The target was the regulatory protein RecX from Polynucleobacter.

Target sequence: MGGEQPEQTPQATALSIEAVLDDFEARGWLSDERFAEALVRRRSERYGMRKIADELERAGVDTKQSAKLLGALKETEFQRAYDLWARKYGEKAQDQKERTRQYRFLASKGFGADVVAKVIGGQCPD

Starting nanobody, numbered sequentially along the chain: QVQLQESGGGLVQAGGSLRLSCAASGNTSGIFFRGWYRQAPGKEREFVASILDGVGPEYADSVKGRFTISRDNAKNTVYLQMNSLKPEDTAVYYCAVDSVSDGDDGDGQTYWGQGTQVTVSS

This is the structural model for those sequences.
């Protein structure tokens, strides 16, 4: 039974120096670069570049920093879309209705049309 | 919301041609699918043709080679060129689009036009 809970102040609890630094990063006390990189890392498994770009903008990340991160993210977008599709569906759509359904799912996650079309068309990353 | 305005239907003799248009207005930025369906009296609505973004056109077997779907992105309009029309093509033709909205996990929104009558006489 897990009845234990932190009772100490944040400085005196089981919080590590790393946990305090993570909190400072989330509040923007560390550099914007590290915050933006962590955001992209946390989102890239389930979201495409469009959704991540929107989140970076809402978080106030500098335009040049966002463009740099999104440029690098674009290079992996096909692989990431394929991995998500494989987990969700795993099989090429057999008719127009299912193809539209698979397309809609990936598009709703923010993946680009050219990437989505390749994935649902059965292309494998290489 | 997306609004669809269809036009181009009418009466035509067998072997003739018609061109249907469907102009979309409103919040069109999320549209990824544009298509035509038809419904003859006493029958279920059936797929005719579609364009899926990045994939291109797809046609029902019954119209392949005679119908051509196309679009003009600047006008937010999708077209259906119908050639070599047959009496069996007589139906109400409906424009449909699918659009994504923020936060949807595969439950996009489908919008339908009110339909335009196509009648092919022998």
């Amino acid at each position: 039974m897990g009845g234990e809970q932190p009772e100490q102040t944040p400085q005196a609890t089981a919080l590590s120096i790393e946990a305090v630094l993570d909190d400072f990063e989330a509040r923007g006390w560390l550099s914007d670069e590290r915050f933006a990189e962590a955001l992209v890392r946390r989102r890239s498994e389930r979201y495409g570049m469009r959704k991540i770009a929107d989140e970076l903008e809402r978080a106030g990340v500098d335009t040049k920093q966002s463009a740099k991160l999104l440029g690098a993210l674009k290079e992996t977008e096909f692989q990431r879309a394929y991995d998500l599709w494989a987990r969700k569906y795993g099989e090429k759509a057999q008719d127009q209705k299912e193809r539209t359904r698979q397309y809609r799912f990936l598009a709703s996650k923010g993946f680009g049309a050219d990437v989505v079309a390749k994935v649902i068309g059965g292309q494998c990353p290489d | 919301q997306v609004q669809l305005q269809e036009s181009g239907g009418g009466l035509v003799q067998a072997g003739g041609s018609l061109r249907l248009s469907c102009a979309a207005s409103g919040n069109t930025s999320g549209i990824f699918f544009r298509g035509w369906y038809r419904q003859a009296p006493g029958k279920e609505r059936e797929f005719v043709a579609s364009i899926l973004d990045g994939v291109g056109p797809e046609y029902a077997d019954s119209v392949k080679g005679r119908f051509t779907i196309s679009r003009d992105n600047a006008k937010n309009t999708v077209y259906l060129q119908m050639n070599s029309l047959k009496p069996e093509d007589t139906a109400v033709y409906y424009c449909a689009v699918d659009s994504v909205s923020d936060g949807d996990d595969g439950d996009g929104q489908t919008y339908w036009g009110q339909g335009t009558q196509v009648t092919v006489s022998s």

All structures and binding outcomes here were predicted by computer, not measured.

## Round 1: Asp53→Tyr/Glu58→Gln/Asp105→Glu

In the starting binder, Asp53 made a backbone hydrogen bond to RecX Tyr103, Glu58 lay against RecX Gln96 and paired with Arg99, and Asp105 formed a salt bridge with RecX Lys109. Replacing all three reduced predicted binding. No reliable pose emerged, and the replacements could not be judged separately.

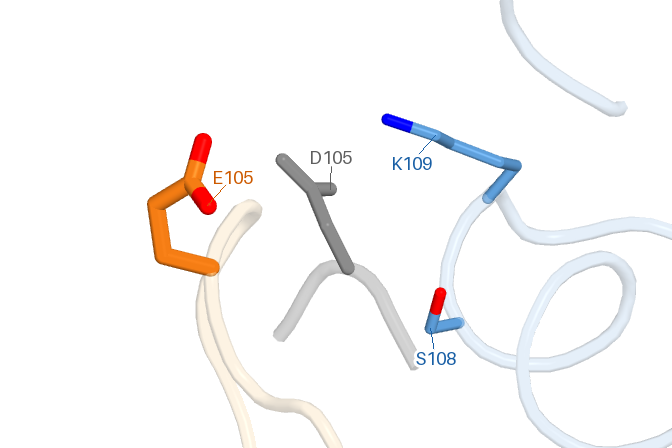
Asp105→Glu near RecX Ser108 and Lys109, overlaid on the earlier pose, with the old side chain gray, the new one orange and target residues blue. Each close-up shows one of several predicted models, with close polar atoms joined by dashes; some don't hold up in repeat predictions, and the text doesn't count them.

## Round 2: Gly108→Trp

Gly108, in the binder's CDR3 loop, only grazed RecX Arg104. With tryptophan, predicted binding was much weaker and the pose uncertain. The large ring may not have fitted beside the target helix.

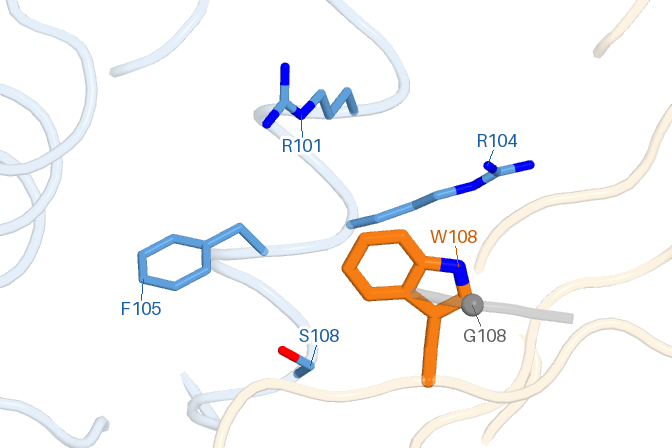
Gly108→Trp with RecX Arg101, Arg104, Phe105 and Ser108.

## Round 3: Phe32→Leu/Ser50→Gly/Thr110→Pro

The binder's Phe32, in CDR1, rested on RecX Tyr103 and Arg104, while its Ser50 and Thr110 brushed RecX Gln96 and Arg104, respectively. The combination was computed to be highly unfavorable and gave no dependable pose. Lost aromatic packing or altered backbone flexibility could each have contributed.

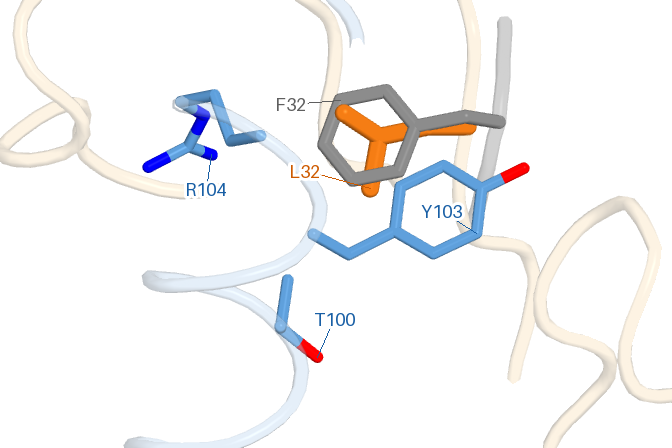
Phe32→Leu with RecX Thr100, Tyr103 and Arg104.

## Round 4: Glu58→Gln

This replacement isolated the binder's Glu58, the CDR2 partner of RecX Gln96 and Arg99. The modelled interaction got weaker, with no settled pose. Glutamine keeps glutamate's size but lacks its charge, suggesting that the salt bridge to Arg99 mattered.

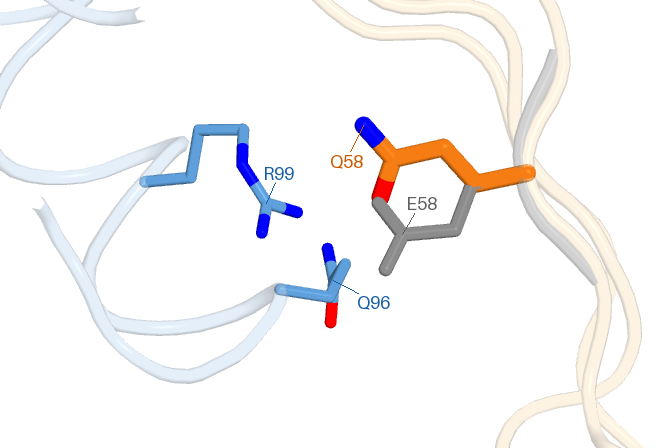
Glu58→Gln near RecX Gln96 and Arg99, overlaid on the earlier pose.

## Round 5: Glu58→Phe

The same binder glutamate, beside RecX Gln96 and Arg99, became an aromatic residue. Predicted binding was reduced, and the binder could not be placed reliably. A ring can stack against arginine, but that apparently did not substitute for an opposite charge.

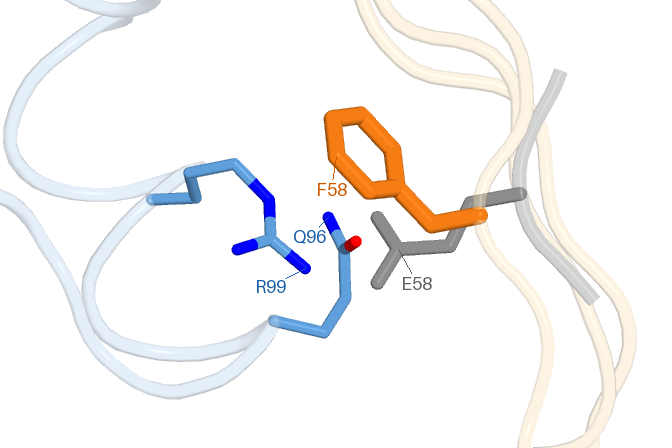
Glu58→Phe with RecX Gln96 and Arg99.

## Round 6: Asp53→Val/Glu58→Asp/Gly108→Pro

These binder positions had supplied the backbone bond to RecX Tyr103, the salt bridge to Arg99 and a faint contact with Arg104, respectively. Predicted binding became far weaker. Without a trustworthy pose the cause was unclear, though proline may have constrained CDR3. The starting design remained the running best.

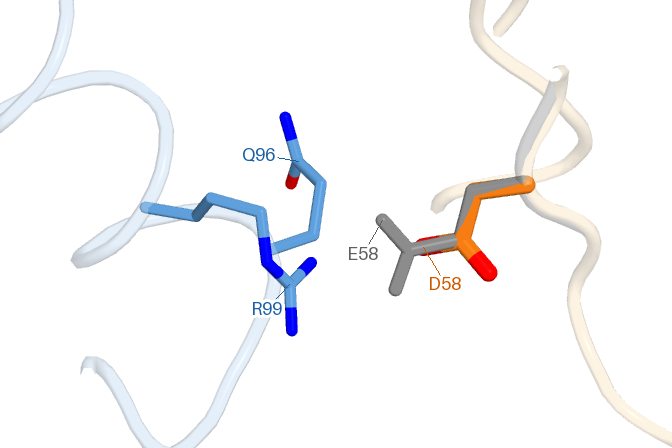
Glu58→Asp near RecX Gln96 and Arg99, overlaid on the earlier pose.

## Round 7: Gly108→Tyr

The binder's Gly108, just within reach of RecX Arg104, received another aromatic side chain. Predicted binding was sharply reduced, and the pose was unresolved. As with tryptophan, crowding was a plausible cause.

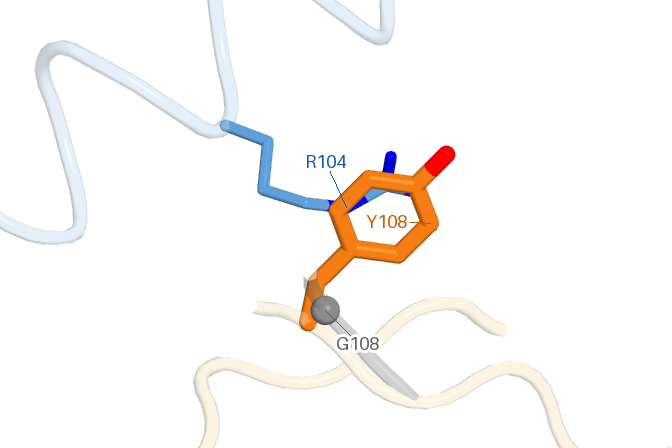
Gly108→Tyr near RecX Arg104, overlaid on the earlier pose.

## Round 8: Phe33→Leu/Val55→Leu/Asp104→Pro

The binder's Phe33 lay against RecX Thr100, its Val55 touched Ala117, and its Asp104 made a backbone hydrogen bond to RecX Ser108. Predicted binding improved, and this variant became the running best.

Leu33 kept the Thr100 contact, while the longer Leu55 reached RecX Tyr103 as well as Ala117. Pro104 now lay against RecX Lys51, and both it and the binder's Gly103 made backbone hydrogen bonds to that lysine. Fuller hydrophobic packing or a stiffer, repositioned CDR3 might explain the gain, but no replacement was tested alone.

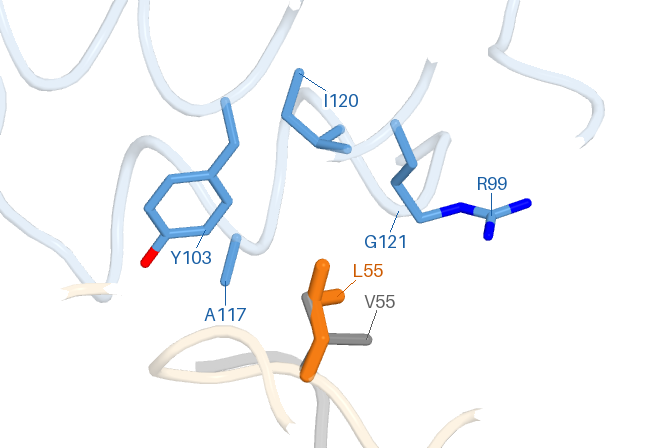
Val55→Leu with RecX Arg99, Tyr103, Ala117, Ile120 and Gly121.

## Round 9: Leu55→Glu

The binder's new Leu55 sat against RecX Tyr103 and Ala117. Glutamate there was computed to be strongly unfavorable.

Glu55 still touched Tyr103 but left Ala117 and paired with RecX Arg99, and the pose shifted. The binder gained contacts with RecX Lys51, Arg104 and Ser108, yet lost its Glu58 salt bridge, its Phe32 packing on Tyr103 and its Phe47 packing on Gln96. A charge probably suited this hydrophobic patch poorly, and the new salt bridge merely displaced an existing one.

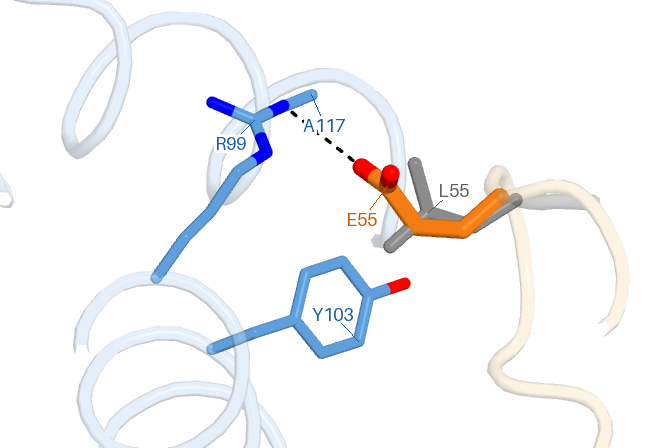
Leu55→Glu with RecX Arg99, Tyr103 and Ala117, the old binder overlaid on the new pose.

## Round 10: Ser50→Phe

Ser50, in the binder's CDR2, made only marginal contact with RecX Gln96. Phenylalanine weakened the modelled interaction. The ring reached RecX Thr100, but the binder shifted, picking up contacts elsewhere while its framework Phe47 came off Gln96. The added bulk likely pushed it from a better fit.

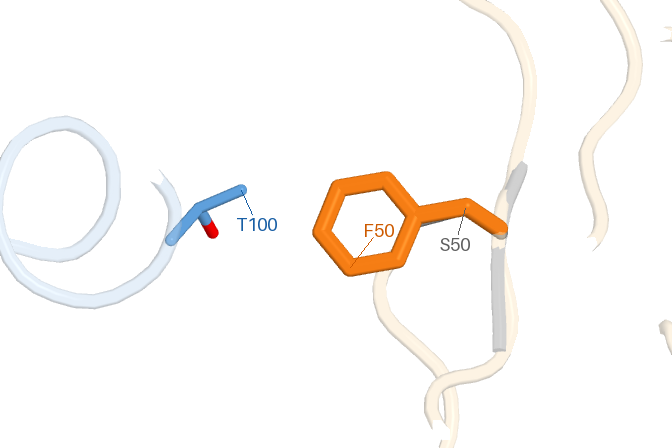
Ser50→Phe with RecX Thr100, the old binder overlaid on the new pose.

## Round 11: Gly108→Gln

In the running best, the binder's Gly108 had no consistent target contact. With glutamine, predicted binding was much weaker and no clear pose formed. A long, polar side chain may have been hard to accommodate, even without a ring.

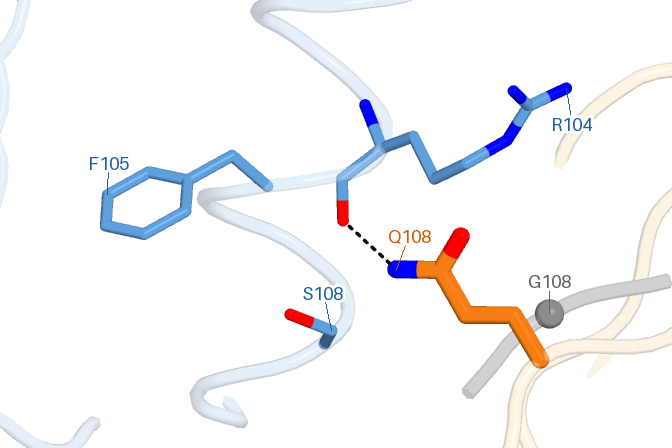
Gly108→Gln with RecX Arg104, Phe105 and Ser108.

## Round 12: Phe32→Leu

The binder's Phe32, lying against RecX Tyr103 and Arg104, was now replaced alone. Predicted binding was greatly reduced, with no convincing pose. Leucine is also hydrophobic, so the flat aromatic face was probably what suited the neighboring tyrosine and arginine.

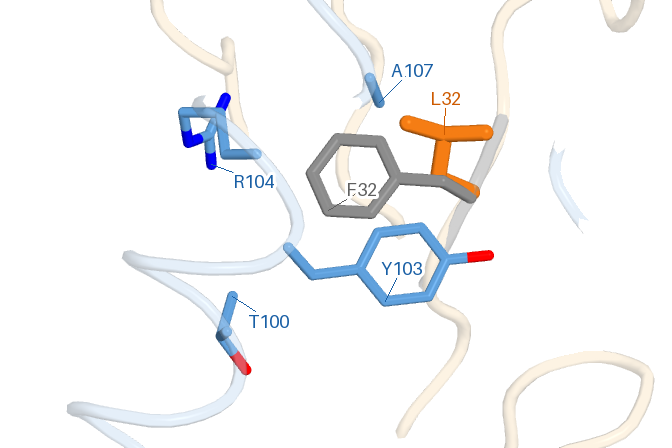
Phe32→Leu near RecX Thr100, Tyr103, Arg104 and Ala107, overlaid on the earlier pose.

## Round 13: Gly108→Val

The binder's Gly108, still without a steady partner, became valine. Predicted binding was stronger, making this the running best. Val108 nestled against RecX Arg104 and Ser108, although the binder's Gly103 lost its backbone bond to Lys51. A compact hydrophobic side chain seemingly filled a space that tryptophan, tyrosine and glutamine could not use. Failures with larger residues had not meant that glycine was required.

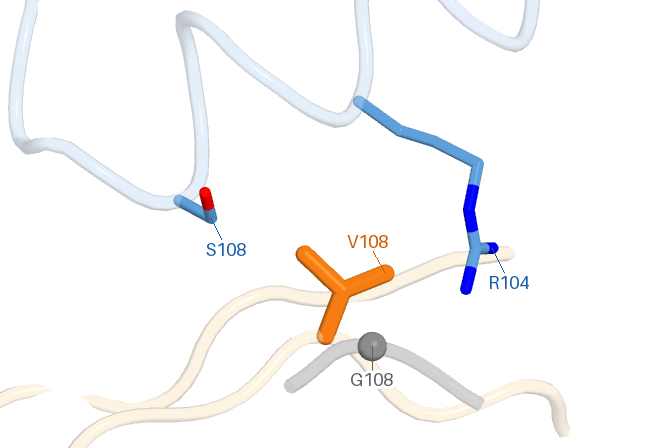
Gly108→Val with RecX Arg104 and Ser108.

## Round 14: Asp53→Glu

Asp53, in the binder's CDR2, made a backbone hydrogen bond to RecX Tyr103. The modelled interaction got stronger with glutamate, which was carried into the running best. Glu53 kept that bond and also touched RecX Ala113. Its extra methylene probably added reach without changing the charge.

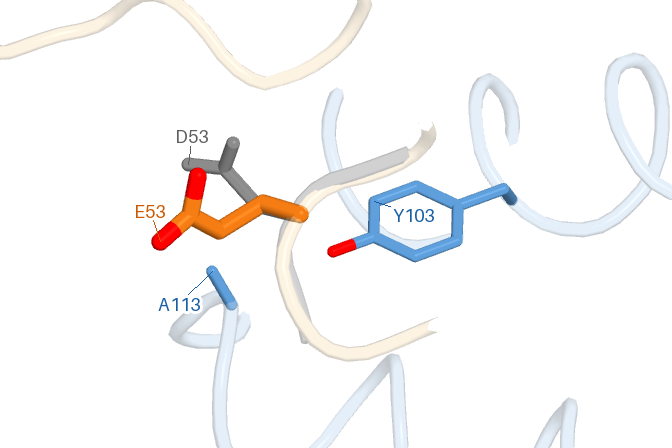
Asp53→Glu with RecX Tyr103 and Ala113.

## Round 15: Glu58→Asp

The binder's Glu58 leaned on RecX Gln96 and Arg99 and formed a salt bridge with the latter. Shortening it left predicted binding essentially unchanged, and the running best kept glutamate. Asp58 lost the packing against Arg99 but retained the salt bridge and the Gln96 contact. Together with the glutamine and phenylalanine results, this suggested that charge mattered more than length.

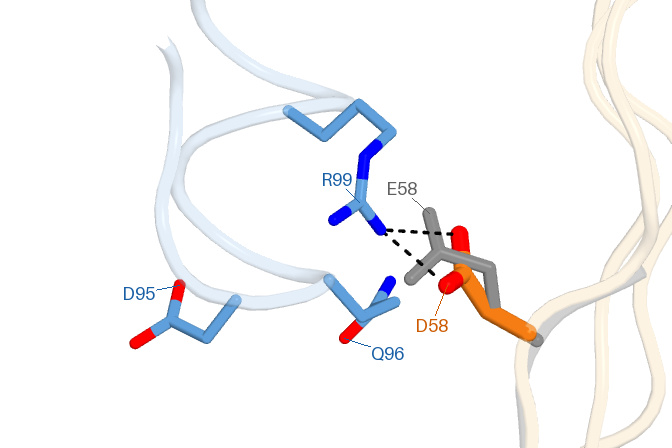
Glu58→Asp with RecX Asp95, Gln96 and Arg99.

## Round 16: Gly106→Ser

Gly106, in the binder's CDR3, made a backbone hydrogen bond to RecX Lys51. Predicted binding was about the same with serine, which was not kept. Ser106 only skimmed RecX Lys51 and Ser108, and the binder's Val100 lost contact with Ala107. The contacts did not explain why these losses cost so little.

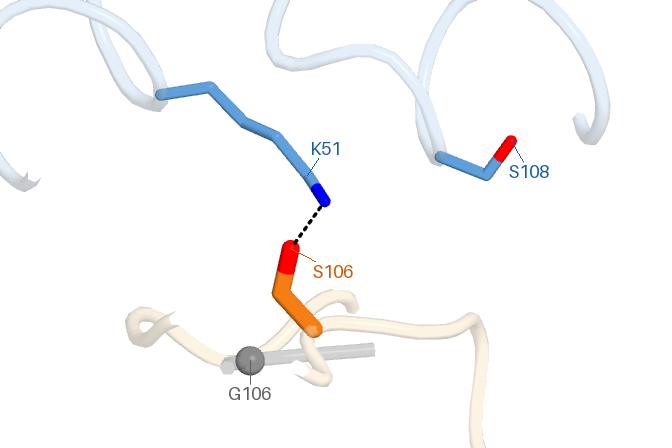
Gly106→Ser with RecX Lys51 and Ser108.

## Round 17: Val100→Asp/Asp102→Lys/Pro104→Val

In the running best's CDR3, Val100 lay against RecX Arg50 and Ala107, Asp102 grazed RecX Asp54, and Pro104 now rested on RecX Asp54 and Arg58. The three replacements were computed to be very unfavorable and left the pose undetermined. Charging a packed position, reversing a charge near basic target residues or removing proline's rigidity could each have been responsible.

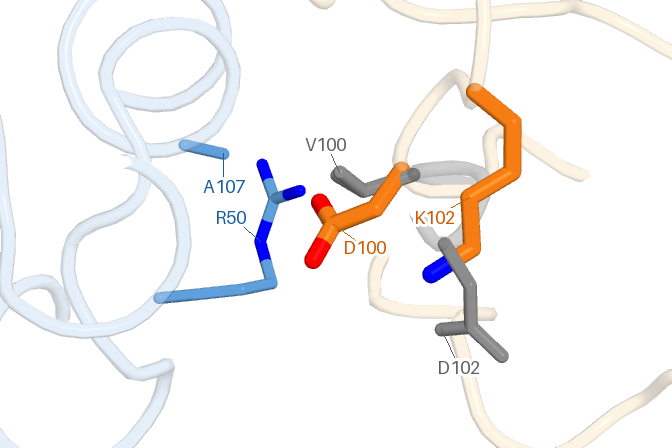
Val100→Asp and Asp102→Lys near RecX Arg50 and Ala107, overlaid on the earlier pose.

## The overall best design

The best design came from round 14 and carried Phe33→Leu/Asp53→Glu/Val55→Leu/Asp104→Pro/Gly108→Val. Its predicted binding was far stronger than the starting nanobody's, and its interface was modelled with confidence.

Final sequence: QVQLQESGGGLVQAGGSLRLSCAASGNTSGIFLRGWYRQAPGKEREFVASILEGLGPEYADSVKGRFTISRDNAKNTVYLQMNSLKPEDTAVYYCAVDSVSDGPDGDVQTYWGQGTQVTVSS

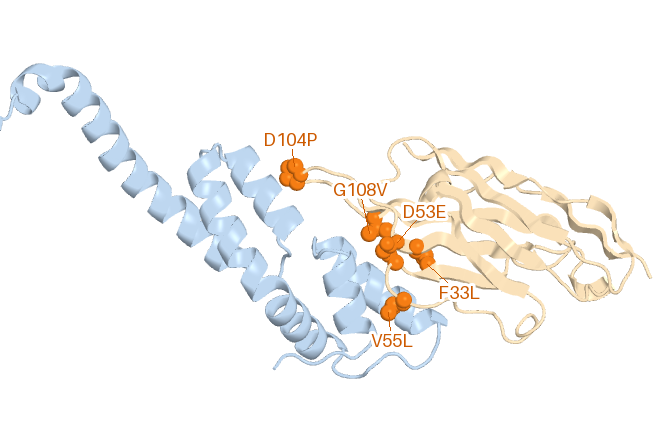
The final complex, with RecX pale blue, the binder pale orange and side chains that differ from the start as orange spheres.

## What the predictions favored

The interface centered on the RecX helix bearing Arg99, Tyr103 and Arg104. There the predictions favored an aromatic ring at binder position 32, an acid of either length at 58 facing Arg99, and compact valine at 108 against RecX Arg104 and Ser108. They also favored glutamate at binder position 53, reaching RecX Ala113, and a hydrophobic residue at 55, where leucine finally contacted RecX Arg99, Tyr103, Ala117 and Ile120.

Other contacts were present but less directly tested. The binder's Phe47 and Leu52 added packing, and its Asp98 and Asp105 paired with RecX Arg104 and Arg58, respectively. CDR3 also met RecX Arg50, Lys51 and Asp54 through backbone hydrogen bonds and packing from Val100 and Pro104.

On the binder, the predictions argued against losing the ring at 32, neutralizing 58, putting an acid at 55, adding a bulky ring at 50, or placing large or long polar side chains at 108. Modest extensions that preserved the main contacts were favored over replacements that shifted the pose to make new ones.